Substitutions in a minibinder against a TmrB-like protein

The target was a TmrB-like protein from Gammaproteobacteria, possibly one domain of it, with this sequence: MQLHQQKGMISLSPPTICNSAEEIGFVVKETVPMPASGDYQDLPLWRGLTIAAVREIRRNYSQDIIIPMTLVHPDYLTEILDGVRRIDDQLLHIFLTLNEDLLRHRIANQTMHPDPNRNAEIREWRLANVARCLAARERLPCTTRVLDSGAHTSDELAAMVLDGIDGRT

Its site comprised two largely hydrophobic strands and the surrounding helices and loops. The 68-residue binder began as: MRRFRRRRRRFRELRRQPFRRIFRILRRLPRELRDGSRHIIIIQFVELLPDPDGDGDAAFIDMLRELR

Predicted complex (target, then binder):
């Protein structure tokens, strides 16, 4: 829904700017050599570009920014959160967690590629990383809101995020 | 028939993920926030783990682009 209110006009502004760190990662993968791990998240370049994109968007645009991320490495996450907070301290960080058994079940049923062999490789890699990713919760900053996505509907989760932005939480 | 490019099935799996609806709702935040402070919102989904070859990231990016 897109109604009105941008700068006092009836016509509606575009919604929140979505700055996907994963899209930046794709450009990086096509532009520079990857580390031995194959993971662009290990590159200081990617972490720096992710922060720089926020800086430039904030400098040139007035909308809120939503940044979806899959990053769970505690040191890299801290680096990005600190970099973004220096740009604007109105930062809300939300971590949507999930019960381990349910998470493993959902991963086992994911289809991420048309080639079945490739899907099996993706599933095996993700399943091998479940414990590491859930353990990342233990090293999250105290300012991070952790929400259990298995205990709430999507509408409830969105309402909880909105309450945090309004300052009621 | 080309099973290699079964796109509808892949998107169906992502469409049923709870984060998709959450993200769709949160994209409408600007209307409320324009009356007050602006925010930067970083949202992480433990359910979407990256993979080294980036195929999972590509599907996630496609979903985000469809949500506008």
């Amino acid at each position: 829904m897109q109604l009105h209110q941008q700068k006092g006009m009836i016509s509606l502004s575009p919604p929140t700017i979505c700055n996907s760190a994963e899209e930046i990662g794709f450009v990086v993968k096509e532009t520079v050599p990857m580390p031995a791990s194959g993971d662009y998240q290990d590159l200081p370049l990617w972490r720096g570009l992710t922060i720089a994109a926020v800086r430039e968007i904030r400098r040139n645009y007035s909308q809120d920014i939503i940044i979806p991320m899959t990053l769970v490495h505690p040191d890299y996450l801290t680096e990005i959160l600190d970099g973004v907070r220096r740009i604007d301290d109105q930062l809300l960080h939300i971590f949507l967690t999930l019960n381990e058994d349910l998470l493993r079940h959902r991963i086992a049923n994911q289809t991420m590629h048309p080639d079945p062999n490739r899907n099996a490789e993706i599933r095996e890699w993700r399943l091998a990383n479940v414990a590491r990713c859930l353990a990342a919760r233990e090293r999250l900053p105290c300012t991070t809101r952790v929400l259990d996505s298995g205990a709430h509907t999507s509408d409830e989760l969105a309402a909880m995020v909105l309450d945090g932005i309004d300052g009621r939480t | 028939m080309r099973r290699f490019r079964r796109r509808r099935r892949r998107f169906r799996e992502l469409r049923r993920q709870p984060f998709r609806r959450i993200f769709r709702i949160l994209r409408r935040l600007p209307r409320e926030l324009r009356d007050g402070s602006r925010h930067i919102i970083i949202i992480q989904f433990v359910e979407l783990l990256p993979d080294p070859d980036g195929d999972g990231d590509a599907a996630f990016i496609d979903m985000l682009r469809e949500l506008r």

In the starting model, binder residues 39 to 45 formed a strand between the target strands containing Ile67 and Ile94. A binder helix preceded this strand, and a loop and another helix followed it. All structures and outcomes here reflect a computed view of the interface rather than laboratory measurements.

Trial 1 put leucine in place of Pro50 and glutamate in place of Ala58, a pair predicted to be neutral. The pose shifted, and Leu50 settled against target Leu103, Arg126 and Val130 while binder Leu49 lost its hold on Arg126. Glu58 only grazed target Phe26. Gains and losses may have cancelled, and the starting design remained the running best.

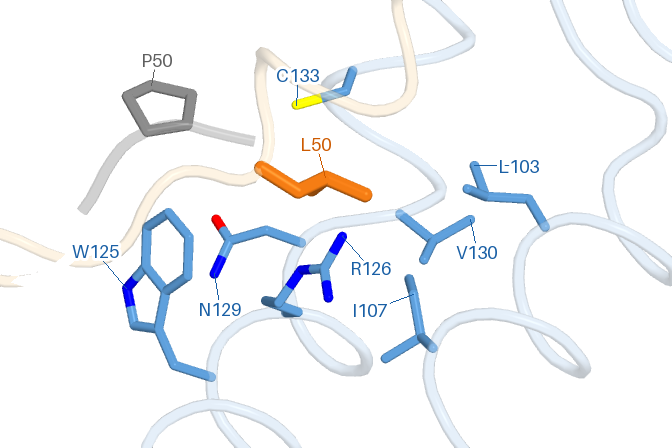
Leucine (orange) in place of Pro50 (gray), with target Leu103, Arg126 and Val130 in blue and the old binder laid onto the new pose. Here and below, any dashes link polar atoms that lie close in one sampled model; the text goes by what most predictions agree on, which may be fewer bonds.

In trial 2, lysine in place of Glu32 and glutamine in place of Asp53 were predicted to be harmless. Position 32 had no stable partner either way. Gln53 gave up a salt bridge to target Arg118, perhaps tolerably because binder Asp55 also paired with that arginine. Neither substitution was kept.

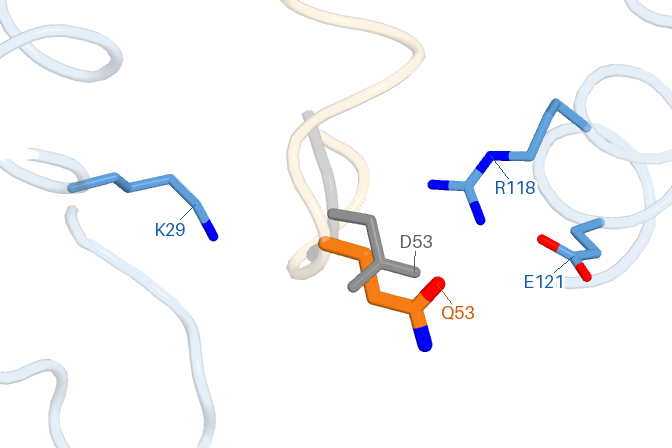
Glutamine in place of Asp53, with target Lys29 and Arg118.

Trial 3, with isoleucine in place of Leu14 and threonine in place of Ile61, left predicted affinity about the same and was not adopted. Ile14 lost target Met112, and the smaller Thr61 retained target Glu23 but not Glu22 or Phe26, suggesting that those contacts were dispensable here.

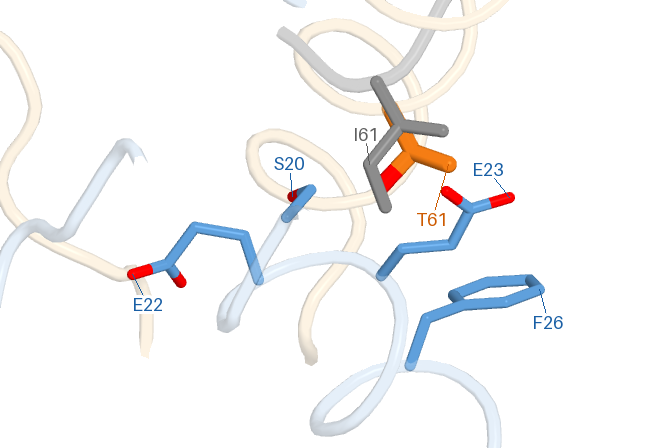
Threonine in place of Ile61, with target Glu22, Glu23 and Phe26.

Trial 4 introduced glycine in place of Arg38 and valine in place of Gly56, which were predicted to strengthen binding greatly. Arg38 had sat near the like-charged target Arg58, whereas Gly38 hydrogen-bonded through its backbone to target Arg58, Ser62 and Gln90. In the helix after the strand, Val56 rested against target Met112 and Arg126, which glycine had scarcely reached. Relieved repulsion and added packing were both plausible causes, and their shares could not be separated. This design became the running best.

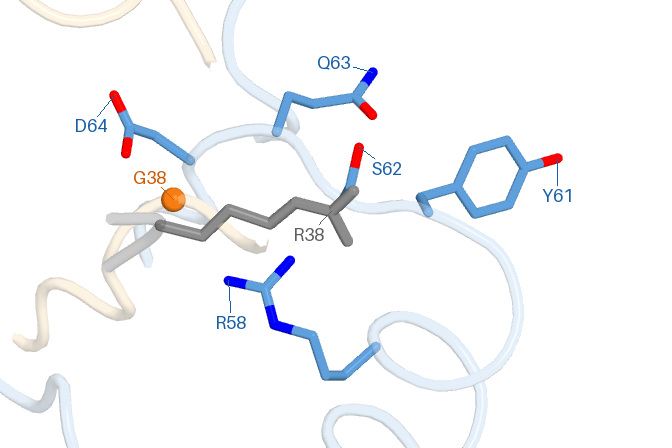
Glycine in place of Arg38, with target Arg58, Ser62 and Asp64.

With leucine in place of Glu32 and tyrosine in place of Ala58 in trial 5, predicted affinity decreased. Leu32 kept target Ile10 and added Leu12, while Tyr58 still met target Phe26. These local contacts did not explain the decline, although binder Arg31 lost a hydrogen bond to target Ser13.

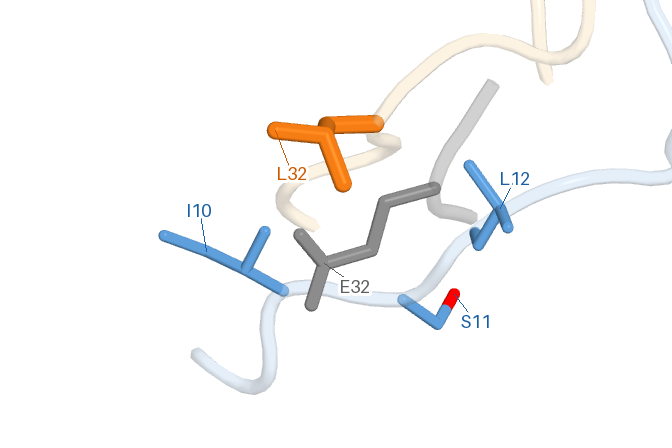
Leucine in place of Glu32, with target Ile10, Ser11 and Leu12.

In trial 6, leucine in place of both Arg31 and Glu47 was predicted to be strongly deleterious. In the running best, Arg31 formed salt bridges with target Asp64 and Asp166, and Glu47 paired with target Arg106 and hydrogen-bonded to Gln110. Leucine side chains can do none of this, which may explain the result, but the variant could not be placed reliably on the target.

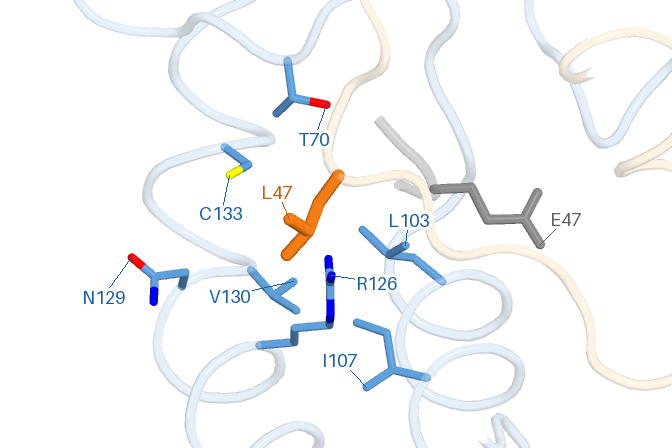
Leucine in place of Glu47, with target Leu103, Ile107 and Arg126.

Trial 7 combined valine in place of Leu26 with isoleucine in place of Asp51 and was predicted to diminish binding sharply. From its helix, Leu26 had reached target Ile66, Ala158, Val161 and Leu162, but the shorter valine retained only Ile66. In the loop, Ile51 lost the salt bridge to target Arg118 and the contact with Ile122. Either loss could have mattered.

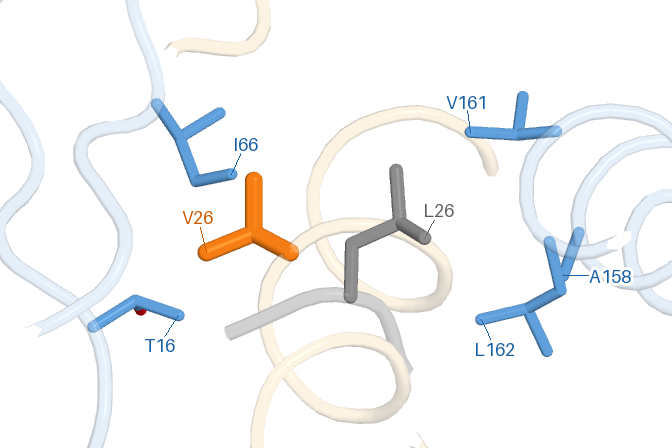
Valine in place of Leu26, with target Ile66, Val161 and Leu162.

Trial 8 tested isoleucine in place of Asp51 alone, and predicted affinity fell steeply. Ile51 lay against target Arg126 instead of Arg118 and Ile122. This substitution was therefore sufficient for a large loss, probably because nonpolar contact could not replace the charge pairing with Arg118.

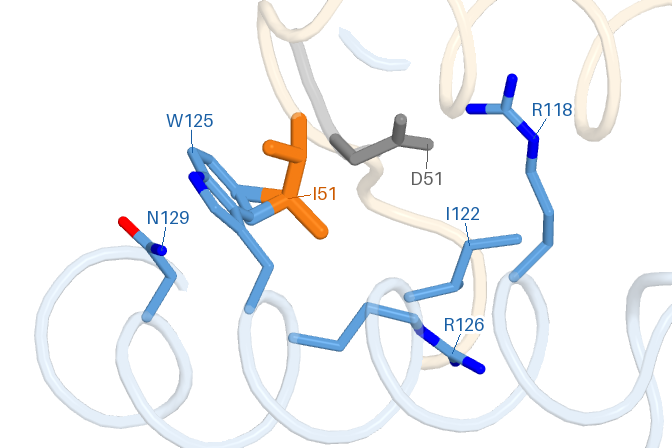
Isoleucine in place of Asp51, with target Arg118, Ile122 and Arg126.

Tryptophan in place of Leu49, in trial 9, was predicted to be very harmful. Leu49 had nestled against the target helix bearing Trp125, Arg126, Val130 and Cys133. Tryptophan kept these neighbours and added target Leu103 and Ile107, but lost the backbone hydrogen bond to Arg126. The bulky ring may have displaced the binder loop even as it touched more of the target.

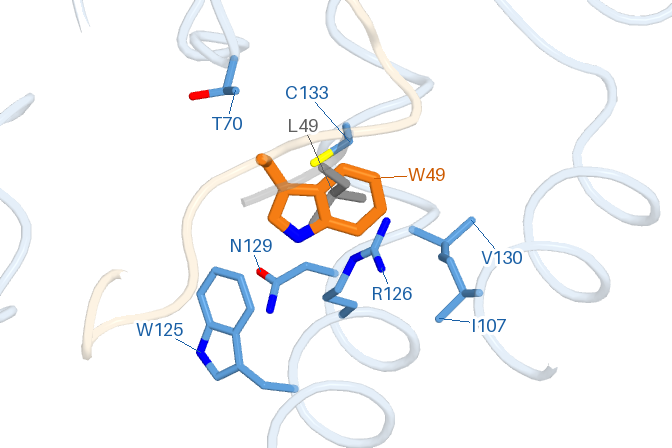
Tryptophan in place of Leu49, with target Ile107, Arg126 and Val130.

Trial 10 placed tyrosine at Phe23 and alanine at Glu47, and was predicted to weaken binding greatly. Tyr23 kept target Ile66 but lost Pro68. Ala47 preserved a backbone hydrogen bond to target Arg126 but lost the links to Arg106 and Gln110. Together with trial 6, this suggested a need for glutamate at position 47, although neither trial isolated it.

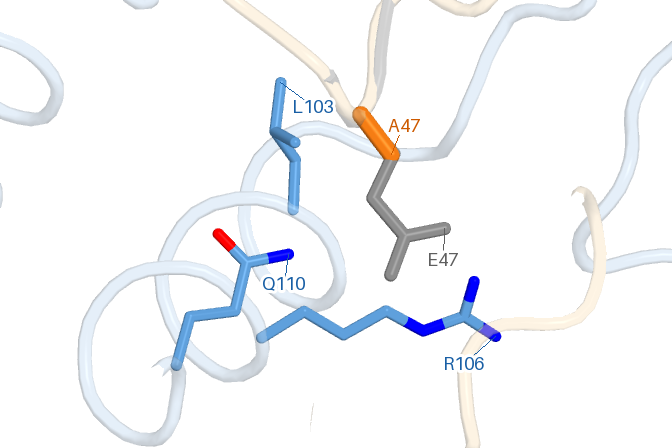
Alanine in place of Glu47, with target Leu103, Arg106 and Gln110.

In trial 11, asparagine in place of Gln44 was predicted to boost binding. This strand residue kept its hydrogen bonds to target Leu71 and His93 and its backbone pairing with Ile94 and Leu96, while its packing moved from target His93 to Met69. An amide shorter by one methylene may have fitted this largely hydrophobic space better while satisfying the same polar partners. Asn44 joined Gly38 and Val56 in the running best.

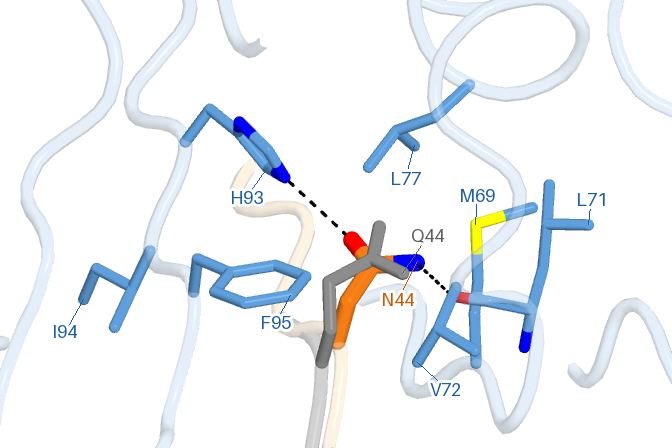
Asparagine in place of Gln44, with target Met69, Leu71 and His93.

Asparagine in place of His39, in trial 12, was predicted to be neutral. At the start of the strand, Asn39 maintained backbone pairing with target Ile65 and traded packing against target Gln90 and Ile165 for a hydrogen bond to Gln90. The exchange appeared roughly even, and histidine stayed.

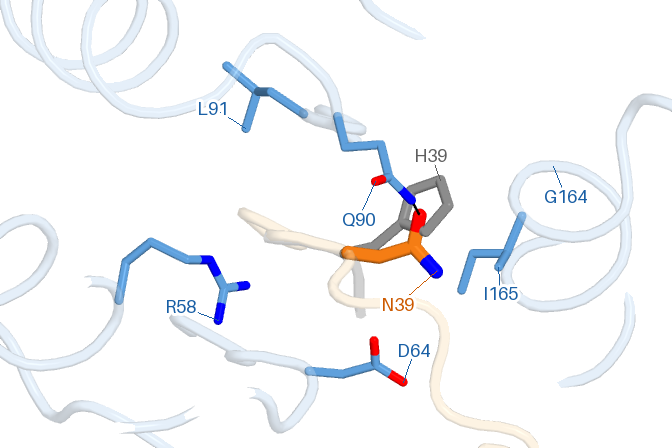
Asparagine in place of His39, with target Asp64, Gln90 and Ile165.

Trial 13 put glutamine in place of Arg68, with little change in predicted affinity. The binder's terminal residue lost a salt bridge to target Glu23 and a hydrogen bond to the backbone of Cys18. A mobile chain end may contribute little, and binder Arg65 also paired with Glu23. The running best was unchanged.

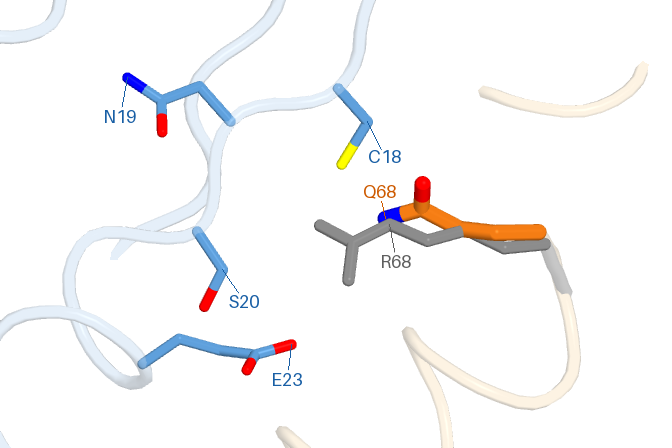
Glutamine in place of Arg68, with target Cys18 and Glu23.

In trial 14, valine in place of Leu26 and glutamate in place of Leu33 were predicted to be deleterious. Val26 lost a backbone hydrogen bond to target Thr16 and hardly reached Leu162, while Glu33 let go of target Ser13. Valine again seemed too short for position 26, but it was never tested alone.

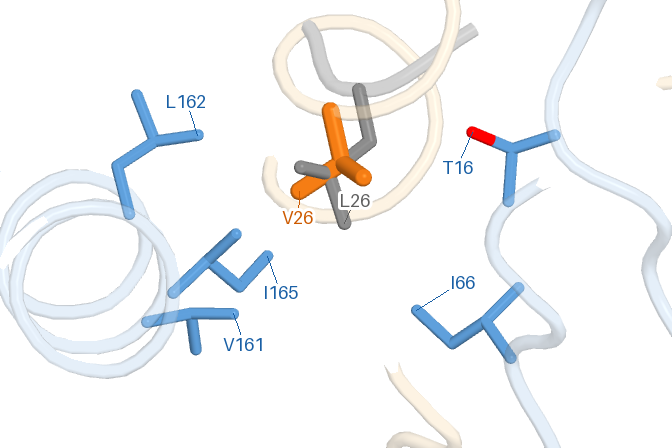
Valine in place of Leu26, with target Thr16, Val161 and Leu162.

Arginine in place of Leu29, in trial 15, was predicted to be harmless. This loop residue stayed against target Leu162 and gained a salt bridge to Asp166. The new pairing may only have repaid the cost of removing water from the charges, and it was not carried forward.

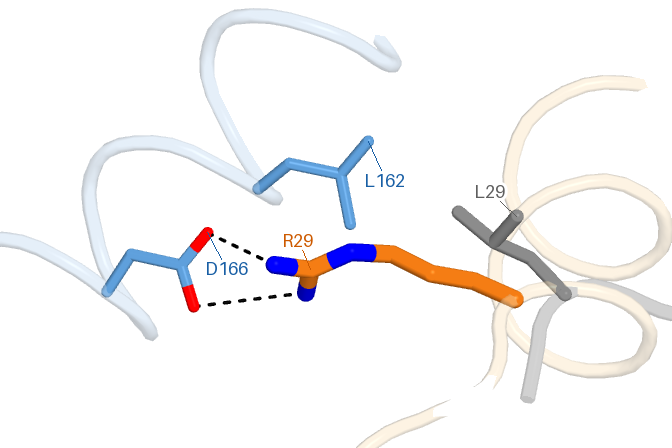
Arginine in place of Leu29, with target Leu162 and Asp166.

With glutamine in place of Leu49 in trial 16, predicted affinity decreased sharply. Gln49 retained target Cys133 but lost Ile107, Val130 and Arg126, including the backbone hydrogen bond. Taken with the tryptophan result, this suggested that the position needed both nonpolar character and moderate size.

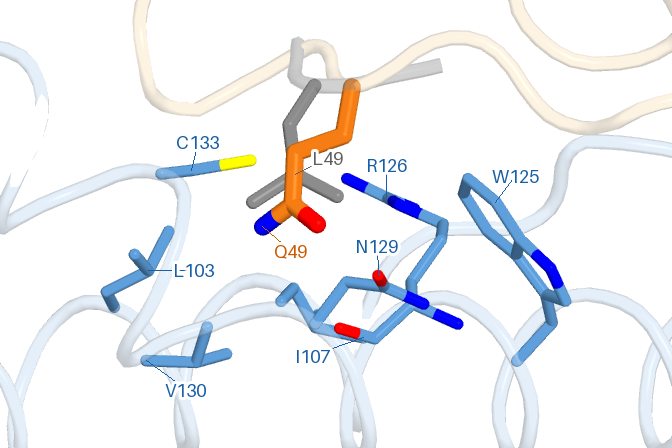
Glutamine in place of Leu49, with target Ile107, Val130 and Cys133.

Trial 17 introduced glutamate in place of Ile41 and leucine in place of Phe45, which were predicted to be severely harmful. No dependable model of the complex emerged. In the running best, Ile41 lay among target Ile66, Val161 and Ile165, and Phe45 against target Pro68 and Leu96. Burying a charge at position 41 was a likely cause, though the loss of the aromatic ring could not be excluded.

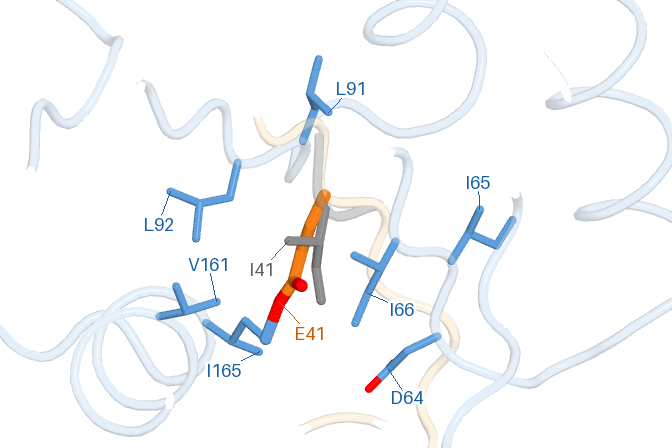
Glutamate in place of Ile41, with target Ile66, Val161 and Ile165.

The best design overall came from trial 11, carried Gly38, Asn44 and Val56, and was predicted to bind far more strongly than the start. Its sequence was: MRRFRRRRRRFRELRRQPFRRIFRILRRLPRELRDGSGHIIIINFVELLPDPDGDVDAAFIDMLRELR

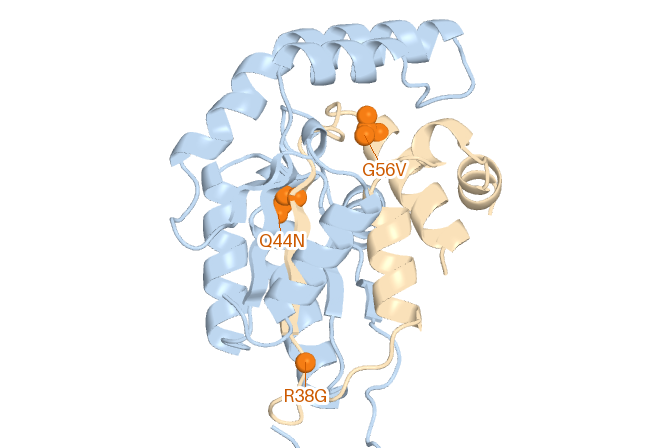
The final complex, with the target pale blue, the binder pale orange and the side chains that differ from the start as orange spheres.

The predictions favored a binder strand whose backbone paired with both target strands, with hydrophobic side chains at positions 40 to 43 and 45 and a short amide at 44. In the following loop, they favored leucine at 49 against target Val130 and its neighbours, aspartate at 51 facing target Arg118 and, less certainly, glutamate at 47 facing target Arg106. Glycine at 38, beside target Arg58, and valine at 56, against target Met112, were favored as a pair. Paired substitutions also gave tentative support to keeping binder Leu26 and Arg31.

Binder positions 14, 29, 39, 50, 53, 61 and 68 tolerated the substitutions tried without predicted gain, even where a salt bridge was added. The changes to avoid, according to the predictions, were a bulky or polar residue at 49, nonpolar replacement of the acid at 51 and probably at 47, and, by inference, a charge among the strand's hydrophobic side chains.